Designing a minibinder for xylose isomerase

The target is xylose isomerase from Actinomycetes, or possibly a single domain of it. The binder has 63 residues.

Target sequence: MPSTHAYALFSQEPDAVLDAVATIGAELVIIPGGIPEEDFTTRDGLARTADLLNGFAEHAGRYGMRLGYHNHWWEIEPRIDGVHALEALAGLLAPEVFLEIDTYWAAVGGADVPALLDRLGARVLALHVKDGPGVKDRPHTAVGQGVMPVPDFLAAAPDALRIVELDNCDTDLYQALADSHAYLTGLERA

Starting binder sequence: MTLREAVELARRLRRDFGPDWEIVPVFDDDDDDVDDEDYAAYLRYLRETRRRGPRNVIEVSAN

This is the structural model for those sequences.
């Protein structure tokens, strides 16, 4: 299913944003950020976040679209009721709201990523597959050239879409994407 | 890089990797600096290349 990120839902009329998403041809609308990091540190913050996302999801549903959320490290680092904040949030989300799990940032945030993916189950429709040195303030590398156990992440959510994106790359971007493509294609054939 | 440049890189990647991977230019939709001609090029690329069903995607991010 085609997807797009939609920061504009925070600042514009939902119908205008969803009309633009329809023009793009996307069926999945993903919130890629814009919620204050501190709202992931408390139950009240998670409740406000869930109310907001569930409202967007209801609106997207009228267009035949599904709403999703894309994590970073700050949705993972806090623990609420003994689980990662993102998991506590998922418990408050309407069942049709999906997750696009950034496995790199989840690992940086301190998750056992295969176990996290298993617990989130069918909510995980897509993975952002990144690699790098495993720290917040250094550039990413081509998938397969960093420290992430990417095959384990992919095996834990075998039906999810696999989306390669490099947020920051100090090397030639074309070559890093080409290397990532070759690595993942090689895993599929093995 | 600009949205136009992201579209151009996406076309190059798609040519070199073939059609089995979806290669998608992306940008922040609340960015007021997106040039109208770049957005038109982006929409044209999507209409030419959009496919249902690929499991593997490369996103090429603009500024």

The site combines a target helix bearing L173, Y174, L177, A178 and H181 with an exposed strand edge at R162 to V164. The binder's first helix lies against that helix, and its second strand pairs with the edge. The binder's second helix meets target I24, and a loop reaches target A6 to A8.

Every structure and effect described here comes from computer prediction, not from measurement. Each step makes replacements in the binder and is compared with the running best, initially the starting design.

Step 1. R12A shortens a first-helix residue resting on target Y174, and N56Q lengthens a loop residue hydrogen-bonded to target E188. Predicted binding is weaker, so the starting design stays. Q56 keeps its bond and meets target R162, but A12 only grazes Y174, and binder E59 and S61 lose their hydrogen bonds to target H128 and E165. Poorer cover of Y174 may contribute, though the replacements cannot be separated.

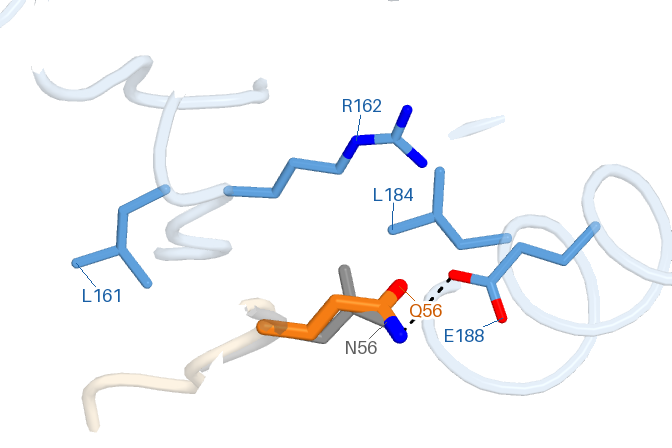
N56Q near target R162 and E188, with the old side chain gray, the new one orange and target residues blue. Dashes in these pictures mark polar contacts in a single prediction; a bond that most other predictions lack is treated as absent in the text.

Step 2. R12Y and L13Y put rings on the first helix, where both old residues touch target Y174 and L13 also touches target L177. The pair is expected to reduce affinity sharply and is dropped. The tyrosines keep these contacts and Y13 adds target L173, but binder L9 loses L173 and Y174. The rings may crowd the helix out of its close fit.

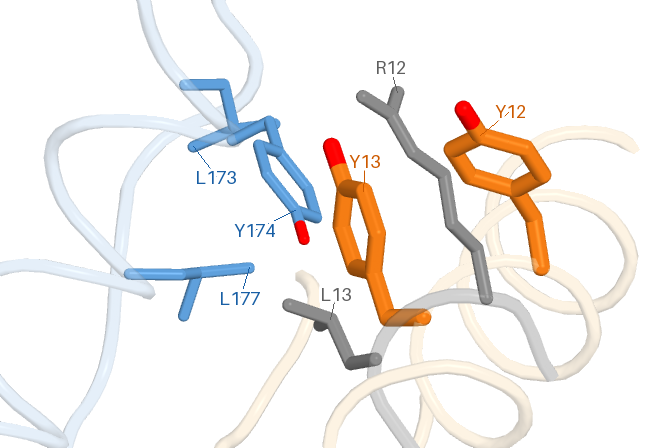
R12Y and L13Y beside target L173, Y174 and L177.

Step 3. V57T and S61R alter the second strand, where V57 pairs with the backbone of target R162 and V164 and touches target I163, and S61 hydrogen-bonds to target E165. Predicted binding is stronger, making this the running best. T57, similar in shape to valine, preserves the contacts, while R61 forms a salt bridge with E165. Binder N56 also gains a bond to the R162 backbone. The new charge pair is a plausible cause, but neither replacement is tested alone.

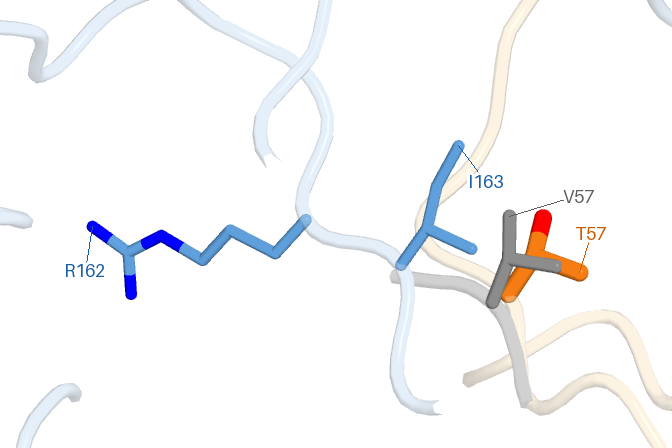
V57T beside target R162 and I163.

Step 4. D16Y replaces the first helix's hydrogen-bond partner for target Y174, and Y39D replaces a second-helix residue that brushes target T23 and I24. Together they are predicted to be very harmful, and neither is kept. Y16 touches Y174 without the bond, D39 makes no lasting contact, and binder D29 loses its hold on target A6 to A8. Losing these polar anchors could explain the decline.

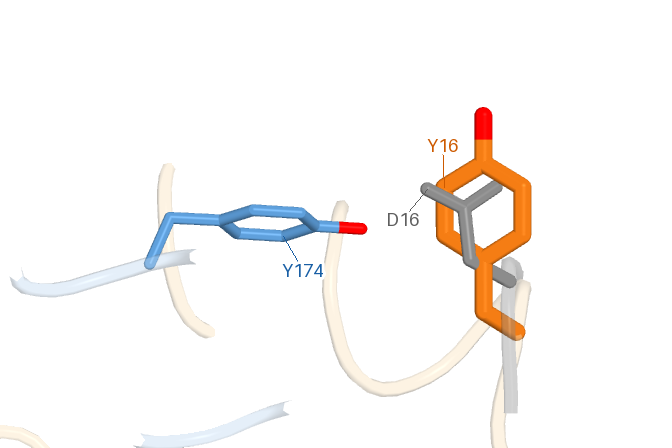
D16Y next to target Y174.

Step 5. F17L changes a first-helix residue lying against target A178 and H181, while E22Q neutralizes a first-strand residue that skims target M1 and P2. This is expected to enhance affinity, and both join the running best. L17 keeps the same partners, and Q22 has no consistent contact. Leucine may fit between the helices more easily, but the contacts do not explain the gain.

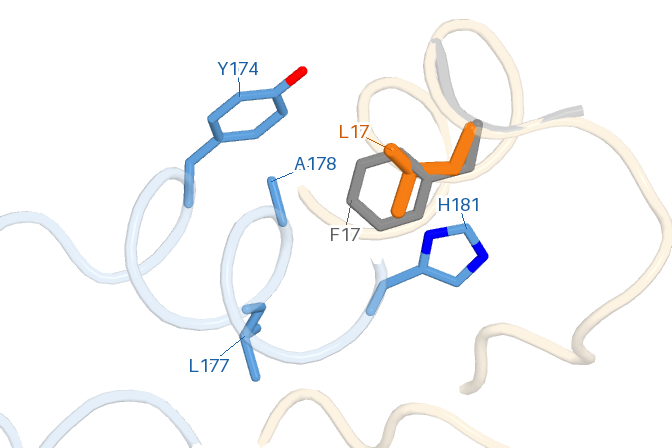
F17L among target Y174, L177, A178 and H181.

Step 6. R50Y changes a loop residue that by now has no regular target partner. N56R changes the one bonded to target E188 and the R162 backbone. Predicted binding is about the same, so the running best stands. Y50 reaches target P2 and G25, and R56 forms a salt bridge with E188 but gives up the backbone bond. Binder L17, D30 and Y42 lose contacts, perhaps offsetting the gains.

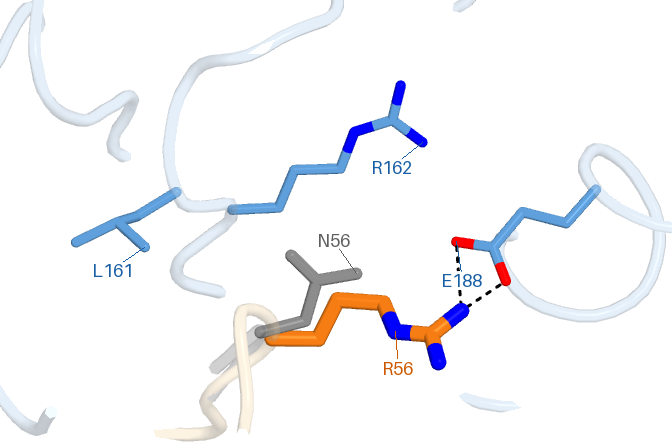
N56R with target L161, R162 and E188.

Step 7. R50Y and R52P remove two loop arginines, neither consistently touching the target. The pair is predicted to be harmless but brings no gain and is set aside. Y50 meets target M1 and P2, while P52 makes no stable contact. This loop appears to contribute little.

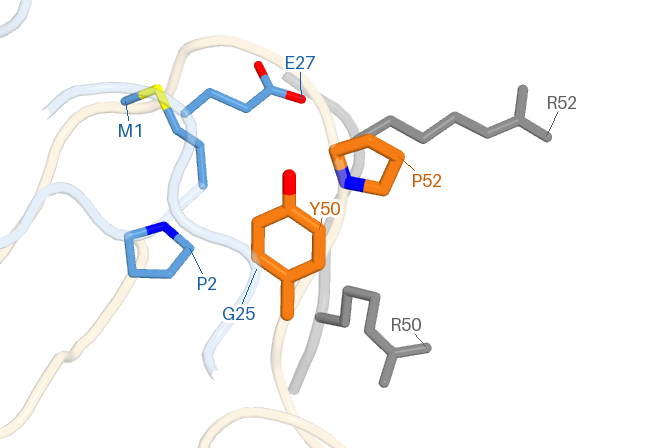
R50Y and R52P with target M1, P2, G25 and E27.

Step 8. F27Y adds a hydroxyl to a loop residue with no lasting target contact, and N56R again replaces the partner of target R162 and E188. Expected affinity hardly moves, and the running best remains. Y27 finds no partner. R56 forms its salt bridge with E188 but sits close to the positive R162, so attraction and repulsion may cancel.

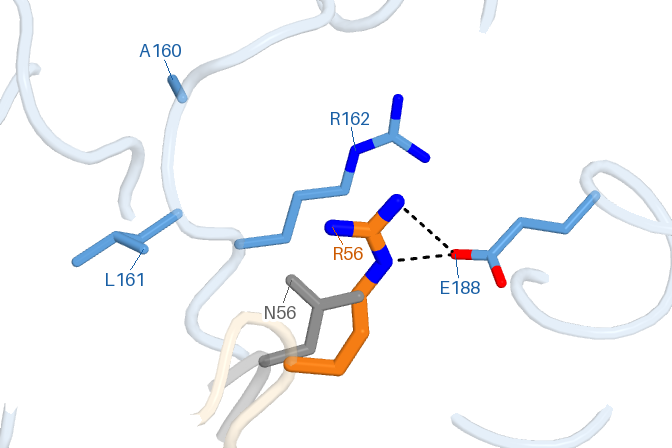
N56R shown with target A160, L161, R162 and E188.

Step 9. L9V trims a first-helix residue touching target L173 and Y174, and D32E extends a loop residue without a regular partner. Predicted binding is essentially unchanged, so neither is carried forward. V9 retains only Y174, binder L13 gains target A178, and E32 stays unengaged. A smaller hydrophobic side chain seems sufficient at position 9.

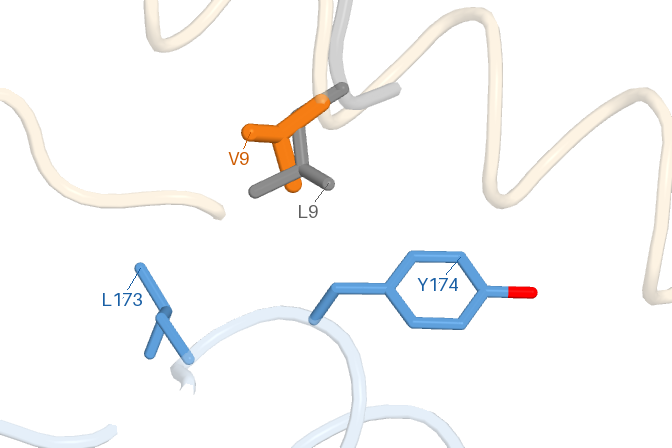
L9V beside target L173 and Y174.

Step 10. L43E puts a charge on the second helix where leucine meets target I24, and R55S shortens a loop residue that grazes target L161. The predicted effect is neutral, leaving the running best in place. Both new side chains touch the target only lightly, and binder Y42 also loses I24. That patch is probably peripheral.

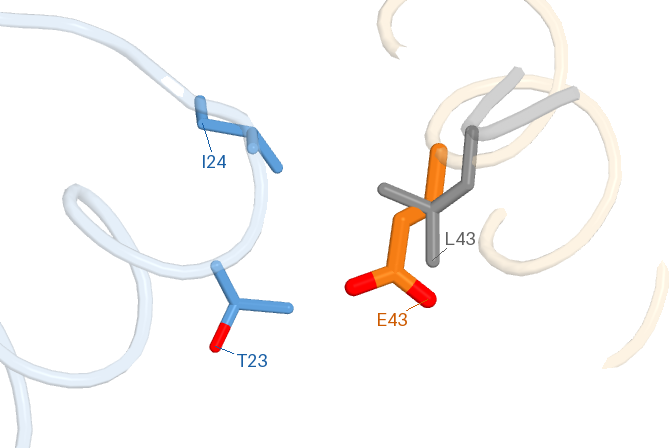
L43E near target T23 and I24.

Step 11. L13F enlarges the residue lying against target Y174 and L177, and D28T changes a loop residue that brushes target Y7. Predicted binding is much weaker, and both are discarded. T28 still just brushes Y7. F13 adds target A178, but binder L17 loses A178 and binder W21 loses target T185. As in step 2, a ring at position 13 may displace its neighbors.

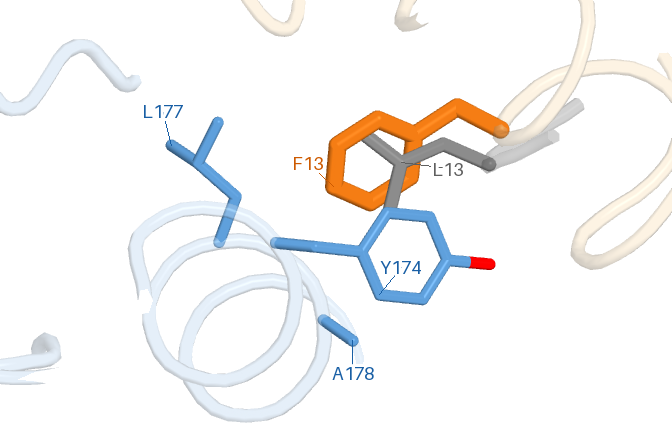
L13F against target Y174, L177 and A178.

Step 12. L9V, at the contact with target L173 and Y174, comes with E59D in the second strand. E59 hydrogen-bonds to target H128 and the V164 backbone, and touches target I163 and the like-charged E165. No real change in affinity is expected, and the pair is not adopted. V9 again keeps only Y174. D59 loses H128 and I163 but preserves the backbone bond, suggesting that the longer side chain is dispensable.

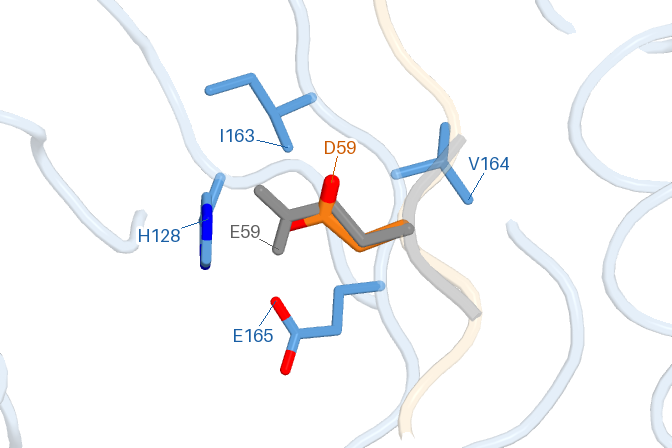
D59, the product of E59D, near target H128, I163, V164 and E165.

Step 13. Y42W enlarges a second-helix ring resting on target I24, and E59Q removes the charge from the residue bonded to target H128 and V164. Predicted binding stays level, and the running best holds. W42 still meets I24, while Q59 keeps the backbone bond but loses H128. Relief from repulsion by target E165 may balance that loss, or neither may matter much.

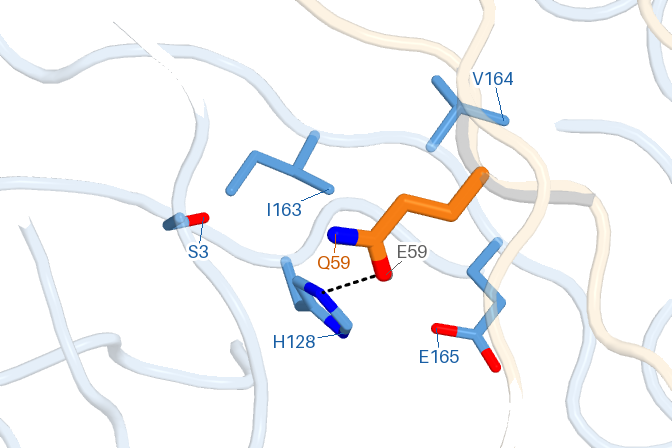
E59Q with target H128, I163, V164 and E165.

Step 14. R12V replaces the arginine on target Y174, and N56Q replaces the asparagine bonded to target E188 and the R162 backbone. These are predicted to be harmless, though not helpful, and are left out. V12 maintains contact with Y174, and Q56 keeps E188 but not the backbone bond. This hints that alanine was the problem in step 1, although the surrounding design has since changed.

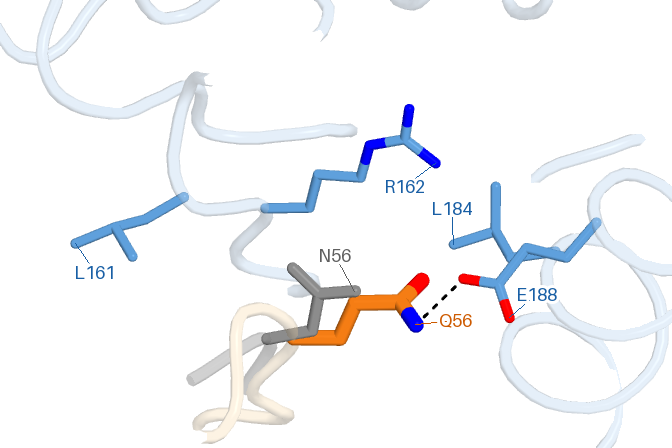
N56Q among target L161, R162, L184 and E188.

Step 15. L13F, at the contact with target Y174 and L177, is paired with I58V, which trims a second-strand residue touching target L177 and H181. A large reduction in affinity is expected, and the running best is retained. F13 spreads to target A178 and H181, while V58 trades H181 for target V164. Every design with a ring at position 13 has fared poorly, which points to excess bulk despite the added contacts.

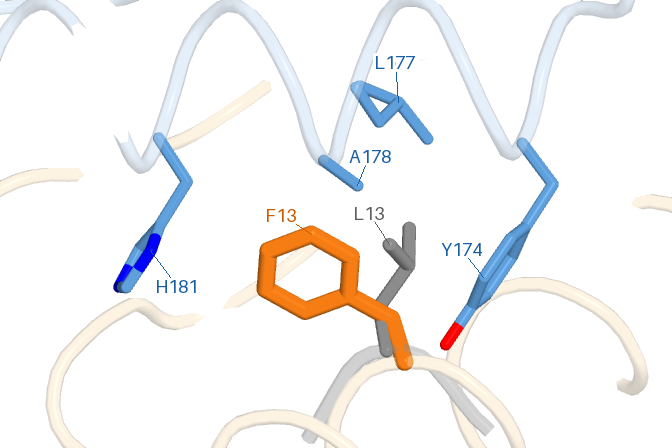
L13F alongside target Y174, L177, A178 and H181.

Step 16. L13D places an acid where leucine covers target Y174 and L177, and L43I reshapes a contact with target I24. The combination is predicted to be highly harmful and is abandoned. I43 keeps I24, but D13 disengages, binder D16 loses Y174, and binder L9 loses target L173. Position 43 tolerated even glutamate, so the likelier cause is a short, charged side chain facing a hydrophobic surface.

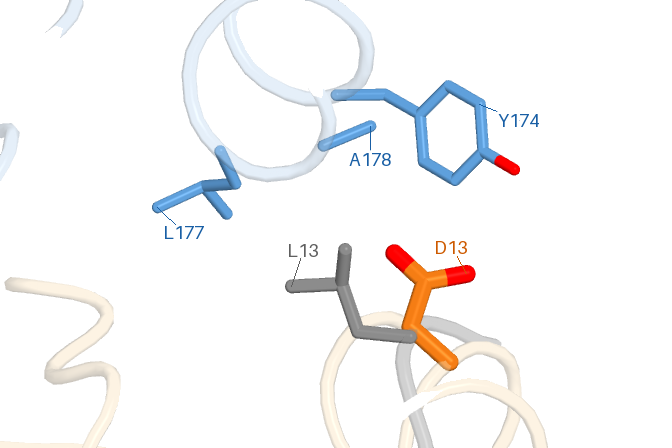
L13D near target Y174, L177 and A178.

Step 17. D30T changes a loop residue touching target A8, and E59P changes the strand residue bonded to target H128 and the V164 backbone. Predicted binding is weaker, so neither is kept. T30 adds target Y7, while P59 retains only target I163, and binder N56 loses its bond to the R162 backbone. Unlike aspartate and glutamine, proline has no backbone NH to donate, so it probably disrupts the strand pairing.

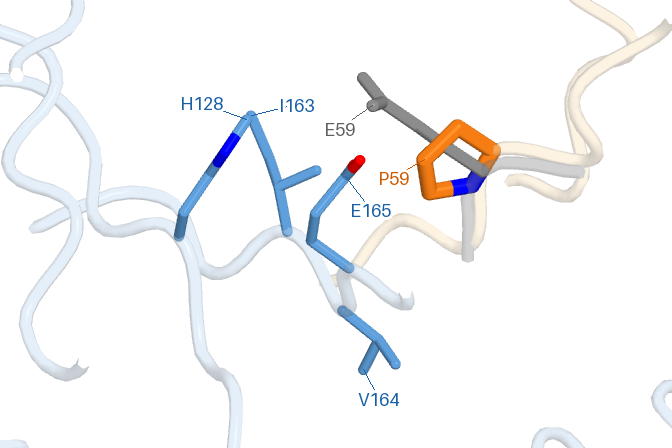
E59P beside target H128, I163, V164 and E165.

The overall best is the design from step 5, carrying F17L, E22Q, V57T and S61R. Its interface is modelled with confidence, and its predicted binding is much stronger than that of the starting design.

Final binder sequence: MTLREAVELARRLRRDLGPDWQIVPVFDDDDDDVDDEDYAAYLRYLRETRRRGPRNTIEVRAN

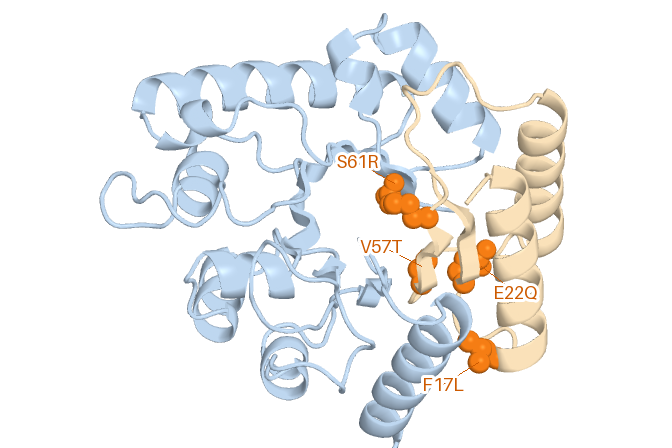
The final complex, with the target pale blue, the binder pale orange and side chains that differ from the start as orange spheres.

The predictions favor a closely fitting hydrophobic face against the target helix. Leucine at binder position 13, covering target Y174 and L177, looks most important: every design with a ring or an acid there fares far worse, although each also carries another replacement. Around it, the favored binder has a hydrophobic residue at 9, a side chain large enough to reach Y174 at 12, a hydrogen-bonding aspartate at 16 and leucine at 17. Binder W21 and I58 extend this face around target H181.

Along the target's strand edge, the predictions favor intact backbone pairing through binder positions 57 and 59, with threonine at 57 and an arginine at 61 facing target E165. Position 59 accepts glutamate, aspartate or glutamine, but proline is best avoided. Position 56 accepts several polar partners for target E188. The binder's D29 loop is worth keeping against target A6 to A8, whereas positions 42, 43, 50, 52 and 55 tolerate the replacements tried, with no predicted gain.